# Designing a binder for a hemerythrin domain-containing protein

One tyrosine stands out on this target: it sits on a helix among acids and greasy side chains, offering both a flat ring and a polar hydroxyl. The target is a hemerythrin domain-containing protein from Micrococcales, and the sequence used may be one domain of it. The binder is a small helical protein of 71 residues. Every structure and every outcome here is computed; nothing has been measured.

Target sequence: MYLEEEFLFPPIREAGLLMPVMVMIREHGALWQLMDALTELLDENDPADVDDELLSTCRALLDQLDQHNSKEEPIIYPHADADLDEQAAAHLVDFLESGRTPAGWVCEAAR

Starting binder sequence: QKKKKSGKKFRKSVLSRLKQAEGGGDERLPPAMIRFILKLDDDDPKEVLELLARIAKSMMRQKIYYKYKLQ

Backbone model:
């Protein structure tokens, strides 16, 4: 999520692709809530007695991730390839090789 | 499910992927998944491990895509 919101969405939005970016940001918020819920359930559950809430939360997160990724790949990725200039692409490569999501970072829609 | 002939190899693969995600983000989720998976029975893979493996793969998809694209 951080990679997209920090490196991909700003240039794509500036190039005029507003609505798809807004949809992705809202979906990041939904994913954020599911990831937090799953984190708590994993810490609360004993693997010997996995309950239905843990399994249903896993399936909900996976379904939301699959839907999100299926929109992102054909829409966001081609626009990122077109709209990132050489300097912006170099910053993204730096992040991929040695960067980290900042401690305490929260996605835009979950702030 | 159909690729669960050896739970040890699959589990090691999932843990390796999650350790990469742990180094790449502040997300509490990858560490929680690692702790939970380490408690699972080595010889009896469970549906929860398959679901967690799919989640881990899905979360890393963007990073993998851009590594290939920019090399």
């Amino acid at each position: 999520m951080y990679l997209e919101e920090e490196f991909l969405f700003p240039p794509i939005r500036e190039a005029g692709l507003l609505m798809p970016v807004m949809v992705m940001i809202r979906e990041h918020g939904a994913l954020w809530q599911l990831m937090d819920a799953l984190t708590e359930l994993l810490d609360e559950n004993d693997p010997a007695d996995v309950d239905d809430e843990l399994l249903s939360t896993c399936r909900a997160l996976l379904d939301q991730l699959d839907q999100h990724n299926s929109k992102e790949e054909p829409i966001i990725y081609p626009h990122a390839d077109a709209d990132l200039d050489e300097q912006a692409a170099a910053h993204l490569v730096d992040f991929l090789e040695s960067g980290r999501t900042p401690a305490g970072w929260v996605c835009e829609a979950a702030r | 499910q159909k690729k669960k002939k050896s739970g040890k190899k699959f589990r090691k693969s999932v843990l390796s992927r999650l350790k990469q995600a742990e180094g790449g983000g502040d997300e509490r989720l990858p560490p929680a998944m690692i702790r939970f998976i380490l408690k699972l029975d080595d010889d009896d893979p469970k549906e929860v491990l398959e679901l967690l493996a799919r989640i881990a793969k899905s979360m890393m998809r963007q990073k993998i895509y851009y590594k290939y694209k920019l090399q």

That tyrosine is the target's Y77. In the starting model, the binder's Q62, Y65 and Y66, all on helix 3, pack against it. Helix 3 also runs along the target's L55, C58, L62 and L65. Helix 2 covers M35, L38, T39 and L42, with the binder's R28 and R35 pairing with the target's D36 and D43. F36, near the end of helix 2, rests on L42, N45, P47 and L54. Below, "the template" is the best binder so far, and each variant is the template plus the swaps named.

1. Would S58A and Q62T, both on helix 3, strengthen how the binder grips the target?
Result: Yes, the pair is predicted to strengthen binding by a large margin, and both swaps join the template. S58 packs on the target's L65 and hydrogen-bonds to N69 through both backbone and side chain. A58 keeps the packing and the backbone bond. Q62 bonds to E4 and packs on E4 and Y77; T62 keeps those contacts, adds hydrogen bonds to E72 and Y77, and bonds to Y77 through its backbone too. The binder's Y66 also gains hydrogen bonds to D81 and to the backbone of Y77. A likely reason is that a small polar side chain suits this cluster of acids and tyrosine, but the two swaps are not separated.

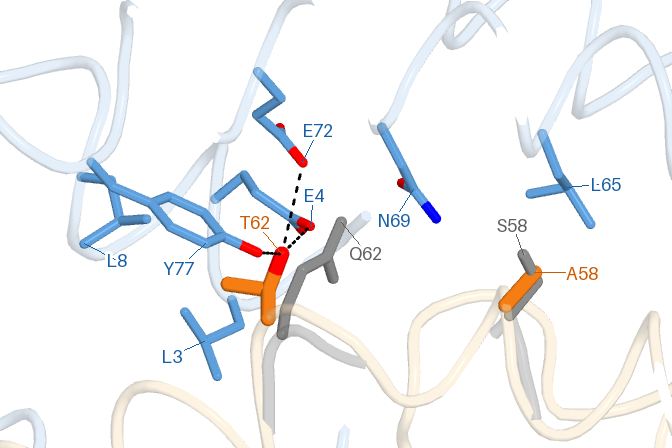
Close-up of S58A and Q62T, with the old side chains in gray, the new ones in orange and target residues including E4, L65, N69, E72 and Y77 in blue. In every panel, a dashed line is a polar contact in that particular model; some don't hold up in repeat predictions, and the text doesn't count them.

2. My supervisor asked me to check this, so I would be grateful for help: is the version with G25K and K63Q a better binder than the template?
Result: No, the two are predicted to be on par, and the template stays as it is. Position 25 lies in the loop before helix 2, where the glycine only grazes the target's M1, W32, T101 and W105. K25 grazes M1, E4 and T101 instead. On helix 3, K63 brushes L3 and L96, and Q63 does the same. Neither new side chain settles into a firm contact, which probably explains why so little changes.

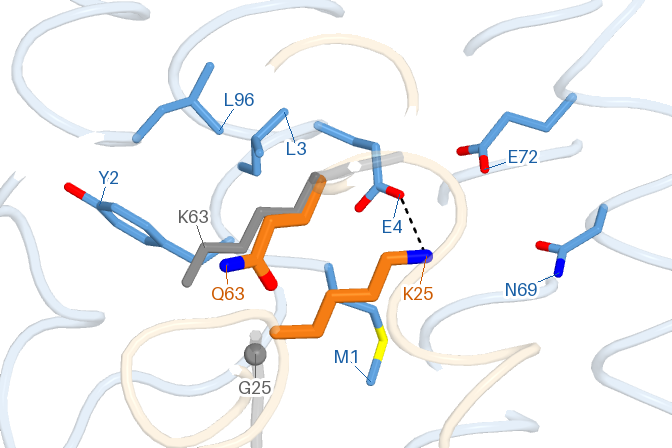
Close-up of G25K and K63Q, with target residues including M1, E4, L3 and L96.

3. Would K63Q on its own help or hurt the interaction with the target?
Result: Neither, really; the prediction is level, and the template is unchanged. Lysine and glutamine both touch L3 and L96 only lightly. Glutamine gives up the positive charge, but K63 has no charged partner on the target here, so there is probably little to lose.

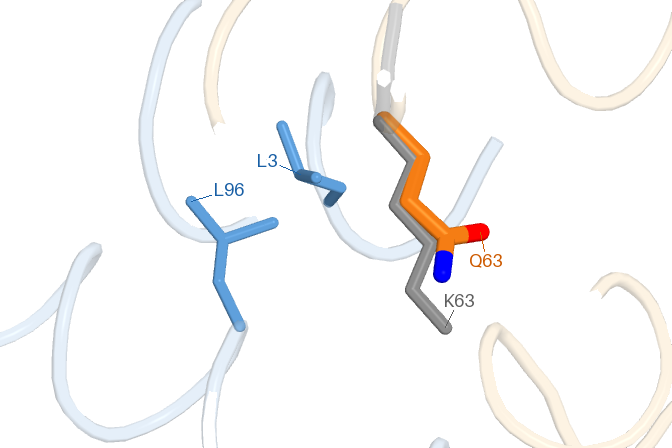
Close-up of K63Q, with target residues L3 and L96.

4. Is the variant with V48L and L70Y, one swap near the start of helix 3 and one near its end, an improvement over the template?
Result: Yes, a plain improvement is predicted, and both swaps are carried forward. V48 packs on the target's V50 and L55; L48 holds both and adds L54. L70 packs on L92 and V93, while Y70 packs on A89 and V93. Elsewhere, the binder's P45 now meets V50 and Y66 meets L96, though D26 lets go of M35 and L52 of L42. Leucine's extra bulk probably suits the greasy patch around L54, but the gain belongs to the pair as tested.

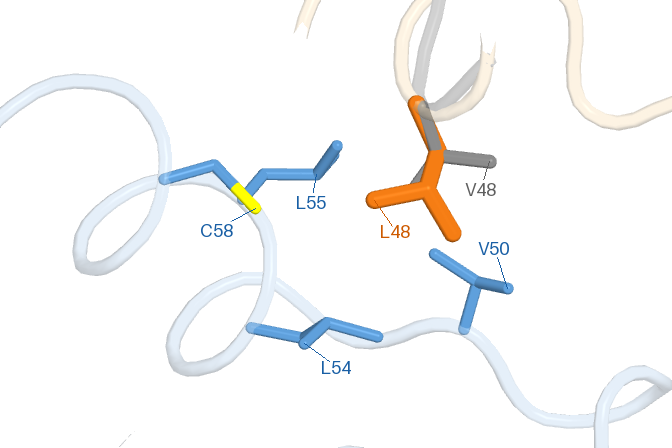
Close-up of V48L, with target residues V50, L54, L55 and C58.

5. Would E27A, in the loop before helix 2, and F36Y, on that helix, strengthen the grip?
Result: No, binding is predicted to stay roughly where it is, so neither swap is kept. E27 packs on the target's W32 and M35, and A27 makes no steady contact at all. Y36 still packs on L42, P47 and L54, losing only N45. Tyrosine keeps the aromatic ring, which likely preserves most of the packing at position 36.

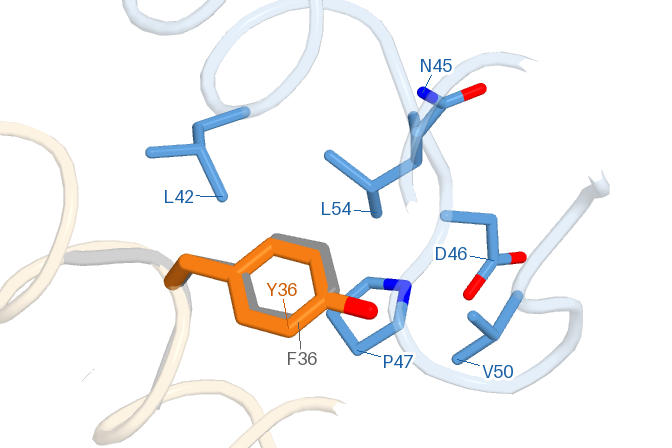
Close-up of F36Y, with target residues L42, N45, D46, P47, V50 and L54.

6. Another check for my supervisor, with thanks for any help: is the binder with E27L and R28N better than the template?
Result: No, it is predicted to be a much poorer binder, and the template stands. R28, at the start of helix 2, forms a salt bridge with the target's D36; N28 hydrogen-bonds to T101 instead. L27 has no steady contact. The binder's D26 picks up a salt bridge with R100, but L29 loses both M35 and L38, and F36 loses L54. Asparagine carries no charge to pair with D36, a plausible part of the fall, although E27L changes at the same time.

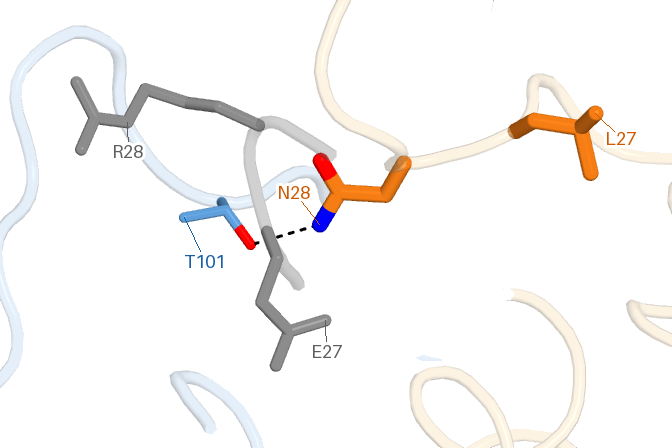
Close-up of E27L and R28N, with the old binder laid onto the new pose and target residue T101.

7. Would K39F, late in helix 2, and R54I, on helix 3, help or hurt the interaction?
Result: Hurt, according to the prediction, and plainly so; neither is kept. Yet F39 still packs on the target's P47, as K39 does, and I54 still packs on L62, as R54 does. The binder's E27 even gains a salt bridge with R100. The losses are small: R61 no longer packs on E73, nor K63 on L3. These contacts do not explain the result.

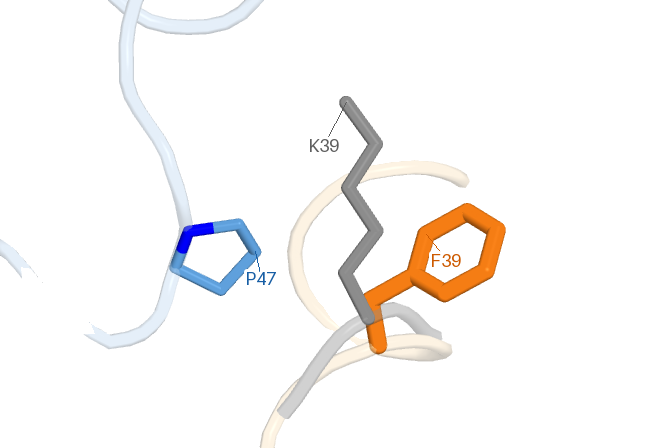
Close-up of K39F, with target residue P47.

8. Is the variant with F36L on helix 2 and K67G on helix 3 an improvement over the template?
Result: No, it is predicted to be a large step backward, and the template is unchanged. L36 keeps the target's L42 and P47 but loses N45 and L54. K67 packs on L96, whereas G67 merely grazes Y2, W32, T101 and W105. The whole binder shifts: V14 on helix 1 now meets Y77, A80 and D81, while R28 loses its salt bridge with D36 and L29 its packing on M35 and L38. Both swaps remove side-chain bulk, which may loosen the fit, but the share of each is unknown.

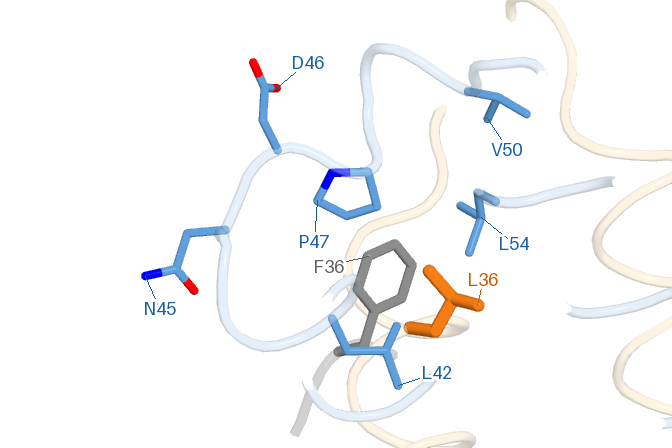
Close-up of F36L, with target residues L42, N45, D46, P47, V50 and L54.

9. Would K39Y on helix 2 and K63I on helix 3 strengthen how the binder grips the target?
Result: No, the grip is predicted to weaken badly, so both are dropped. K39 packs on the target's P47, and Y39 finds no steady contact. I63 still packs on L3, as K63 does. Along helix 2, L29 loses M35 and L38, and A32 loses T39. The drop probably reflects this loss of greasy contacts, though which swap sets it off cannot be told.

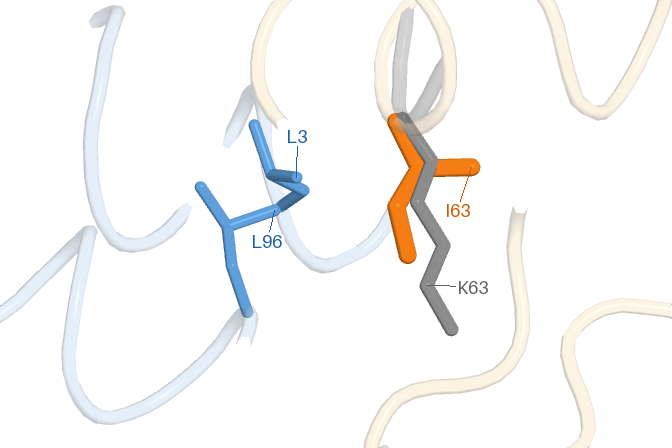
Close-up of K63I, with target residues L3 and L96.

10. My supervisor would like this one checked too, and I would welcome the help: does adding E22R and K39A make a better binder than the template?
Result: No, a much poorer one is predicted, and the template stays. E22, in the loop before helix 2, has no steady contact. R22 looks busy by comparison, packing on the target's W32 and M35 and forming a salt bridge with D36. A39 still rests on P47. But L29 gives up M35 and L38, and A32 gives up T39. The new charge pair probably does not repay that lost packing.

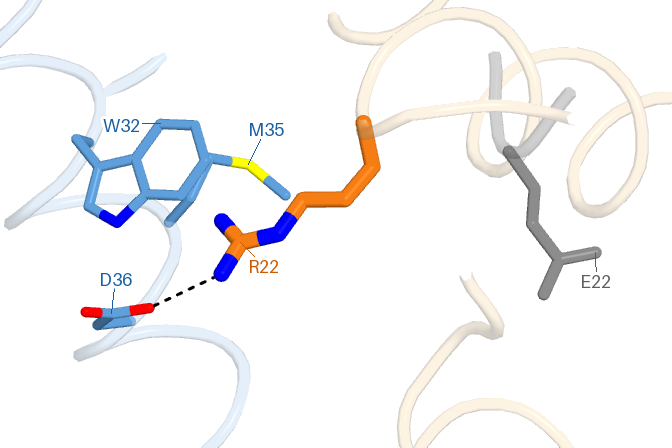
Close-up of E22R, with the old binder laid onto the new pose and target residues W32, M35 and D36.

11. Would D26Y, in the loop before helix 2, and K39F, on the helix, help or hurt?
Result: Neither, on the prediction; the variant is level with the template, which is kept. D26 only skims the target, while Y26 packs on W32, M35 and D36 and hydrogen-bonds to D36, both side chain and backbone. F39 stays on P47. Against this, A32 loses T39 and K63 loses L3. The aromatic ring clearly finds partners, but gains and losses may roughly cancel.

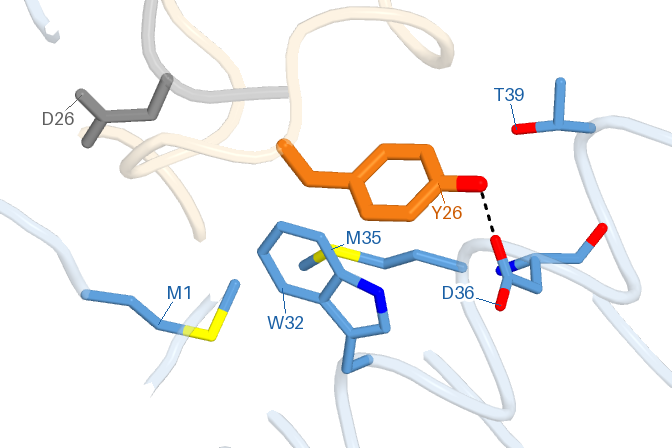
Close-up of D26Y, with the old binder laid onto the new pose and target residues M1, W32, M35, D36 and T39.

12. Is the variant with E27I and F36Y an improvement for binding the target?
Result: No, it is predicted to be on par, and the template is unchanged. I27 just grazes the target's T101, giving up E27's packing on W32 and M35. Y36 again holds L42, P47 and L54 without N45. As with alanine at position 27, the lost loop contact seems to cost little, and the ring at 36 probably keeps its place because it is still aromatic.

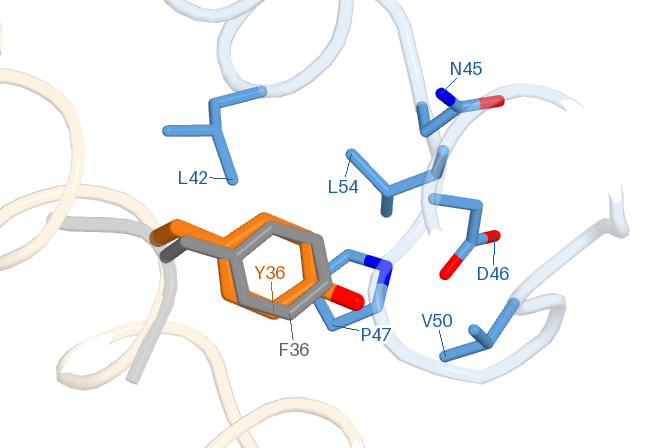
Close-up of F36Y, with target residues L42, N45, D46, P47, V50 and L54.

13. Would E27F in the loop and R61N on helix 3 strengthen the grip?
Result: No, binding is expected to hold roughly steady, and neither swap is adopted. F27 packs on the target's M1, W32 and W105 in place of W32 and M35. R61 has a salt bridge with E73; N61 replaces it with hydrogen bonds to E73 and Y77 and packs on N69. Asparagine is uncharged but still polar, so its hydrogen bonds may make up for the lost charge pair.

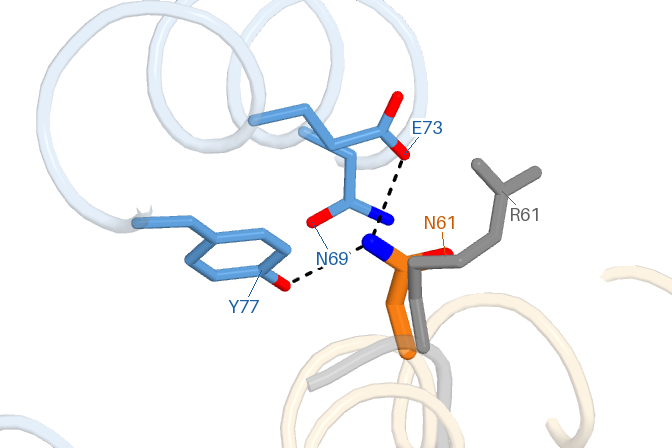
Close-up of R61N, with target residues N69, E73 and Y77.

14. One more question from my supervisor, and I would be glad of an answer: is the binder with K39F and E47D better than the template?
Result: No, it is predicted to be plainly poorer, and the template stays. F39 keeps its packing on the target's P47. E47, at the start of helix 3, packs on L55 and forms a salt bridge with R59, and D47 makes neither contact. Aspartate has the same charge on a shorter side chain, so it probably falls short of R59. K39F is present too, so the blame is not settled.

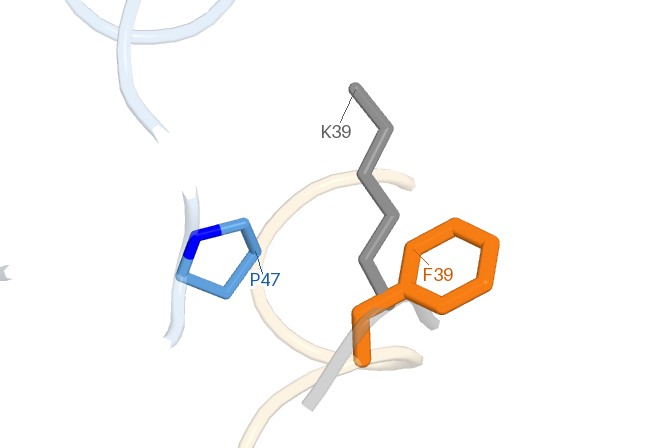
Close-up of K39F, with target residue P47.

15. Would G25K alone, now on a template that carries L48 and Y70, help or hurt the interaction?
Result: Help, with a plain gain predicted, and K25 joins the template. Here the lysine does far more than graze. It forms salt bridges with the target's E4 and E72, packs on M1, E4 and M35, and bonds backbone to backbone with M1. Nearby, G24 also bonds to M1's backbone, E22 pairs with R100, and D26 packs on M35. The positive charge between two acids is the likely reason. The same swap made only fleeting contacts on the earlier template, which fits its flat result there.

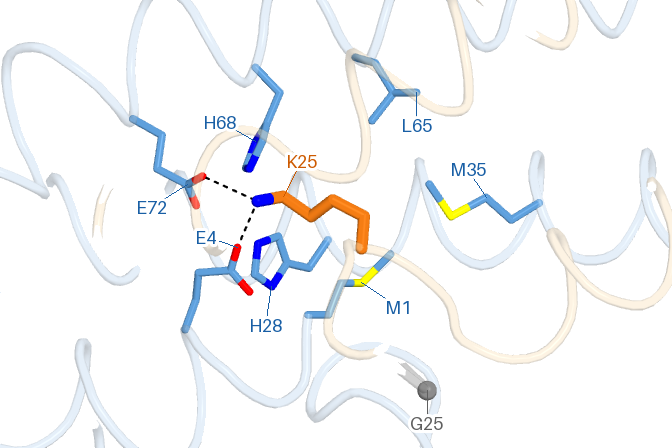
Close-up of G25K, with the old binder laid onto the new pose and target residues M1, E4, H28, M35, L65, H68 and E72.

16. Is L40F, in the loop after helix 2, an improvement over the template?
Result: No, it is predicted to be a plain step backward, and L40 stays. Leucine and phenylalanine both pack on the target's P47. Around them, the binder's K39 gains a salt bridge with D46, but E22 loses R100, P45 loses V50 and E47 loses L55. The larger ring may crowd a spot that leucine fills well enough.

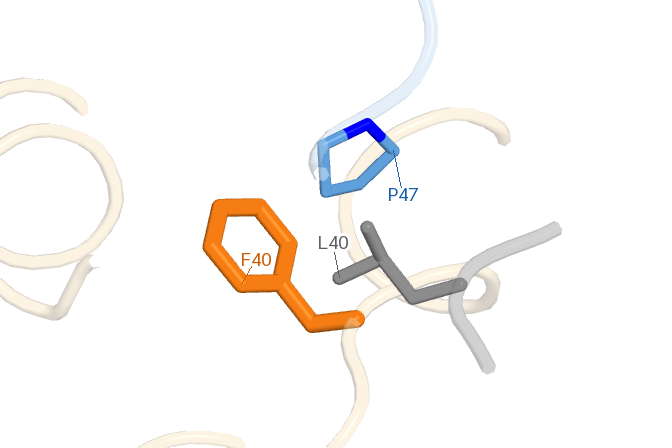
Close-up of L40F, with target residue P47.

17. Would D26Q and L40M, one in the loop before helix 2 and one in the loop after it, strengthen the grip?
Result: No, the grip is predicted to weaken greatly, and the template is kept. D26 packs on the target's M35, and Q26 only brushes W32. M40 still packs on P47. The first loop comes away in part: E22 loses its salt bridge with R100, and G24 and K25 lose their backbone bonds to M1. That loosening probably matters, but the contacts do not show which swap causes it.

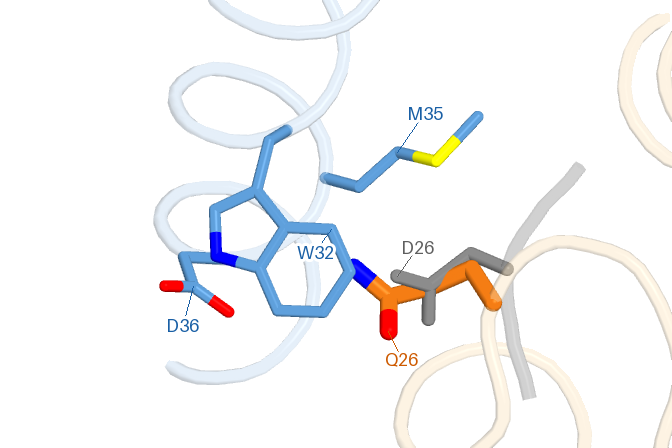
Close-up of D26Q, with target residues W32, M35 and D36.

18. My supervisor asks about this pair as well, so help would be kind: do G23D in the loop and R61K on helix 3 give a better binder than the template?
Result: No, a plainly poorer one is predicted, and neither swap is kept. G23 grazes the target's L3, and D23 has no steady contact. K61 keeps the salt bridge with E73 but not the packing on N69. E22 again loses R100, and G24 and K25 lose M1. Since lysine keeps the positive charge at 61, the lost loop contacts look the likelier cause, though this remains a guess.

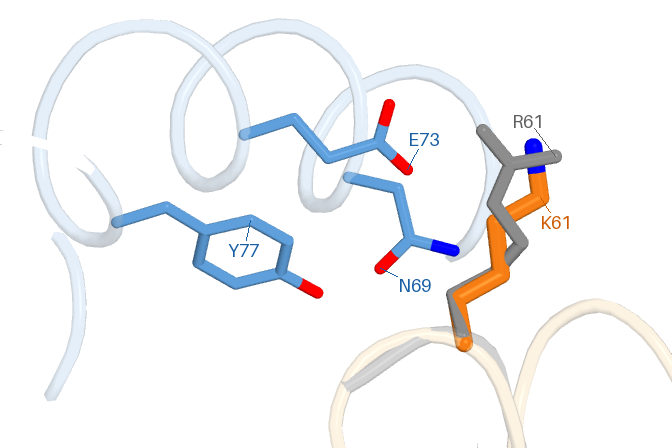
Close-up of R61K, with target residues N69, E73 and Y77.

19. Would R28D on helix 2 and R61K on helix 3 help or hurt the interaction?
Result: Hurt, and severely, on the prediction; the template is unchanged. R28 packs on the target's W32 and forms a salt bridge with D36, and D28 does neither. K61 here keeps both N69 and E73. The loop contacts to R100 and M1 disappear as well. An aspartate near D36 sets like charges against each other, a probable reason for the drop, although R61K comes along with it.

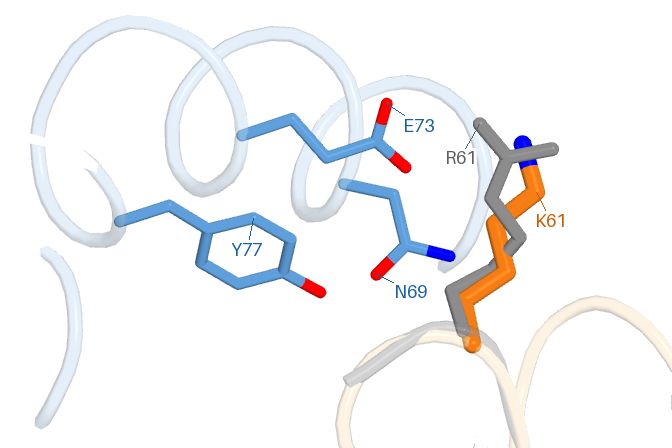
Close-up of R61K, with target residues N69, E73 and Y77.

The best design overall is therefore the template that gained G25K. It carries five swaps from the start: G25K, V48L, S58A, Q62T and L70Y. It is predicted to bind far better than the starting design, though whether it binds at all is unknown.

Final binder sequence: QKKKKSGKKFRKSVLSRLKQAEGGKDERLPPAMIRFILKLDDDDPKELLELLARIAKAMMRTKIYYKYKYQ

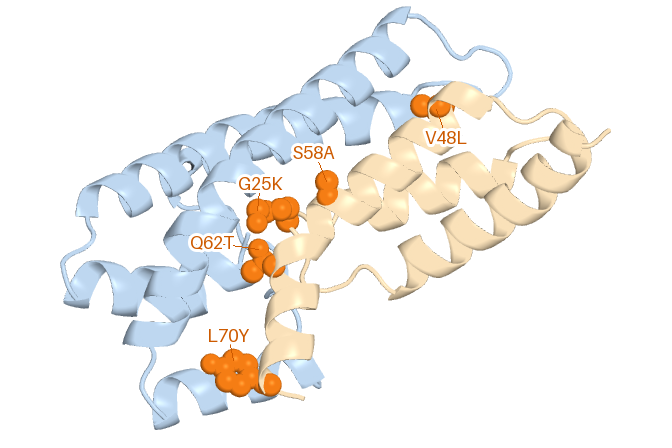
The whole final complex, with the target in pale blue, the binder in pale orange and the side chains that differ from the start as orange spheres.

What does this target want from a binder? The predictions favor matching its charges first. At position 28 they favor a positive side chain facing the target's D36: both replacements, asparagine and aspartate, come with large predicted losses, though never alone. At 25, lysine can reach E4 and E72, but it helps only when the loop sits close enough. At 47, glutamate looks better than the shorter aspartate for reaching R59.

Greasy contacts come next. The binder's L29 should stay on M35 and L38; every variant that loses both is predicted to be far worse. Position 36 seems to want an aromatic ring, since tyrosine is tolerated twice while leucine falls badly in a pair with K67G. Leucine is the best choice tried at 40, and leucine at 48 suits the patch of V50, L54 and L55. Around Y77, a small polar threonine at 62 and the tyrosines at 65 and 66 serve well, with alanine at 58 and tyrosine at 70 belonging to pairs that improve the prediction.

Some positions are forgiving. Position 63 accepts glutamine, and 27 accepts alanine, isoleucine or phenylalanine in pairs that stay level. Position 39 offers no gain with phenylalanine, tyrosine or alanine, and 61 remains unclear. What to avoid is a swap that wins one new contact while loosening helix 2 or the loop before it.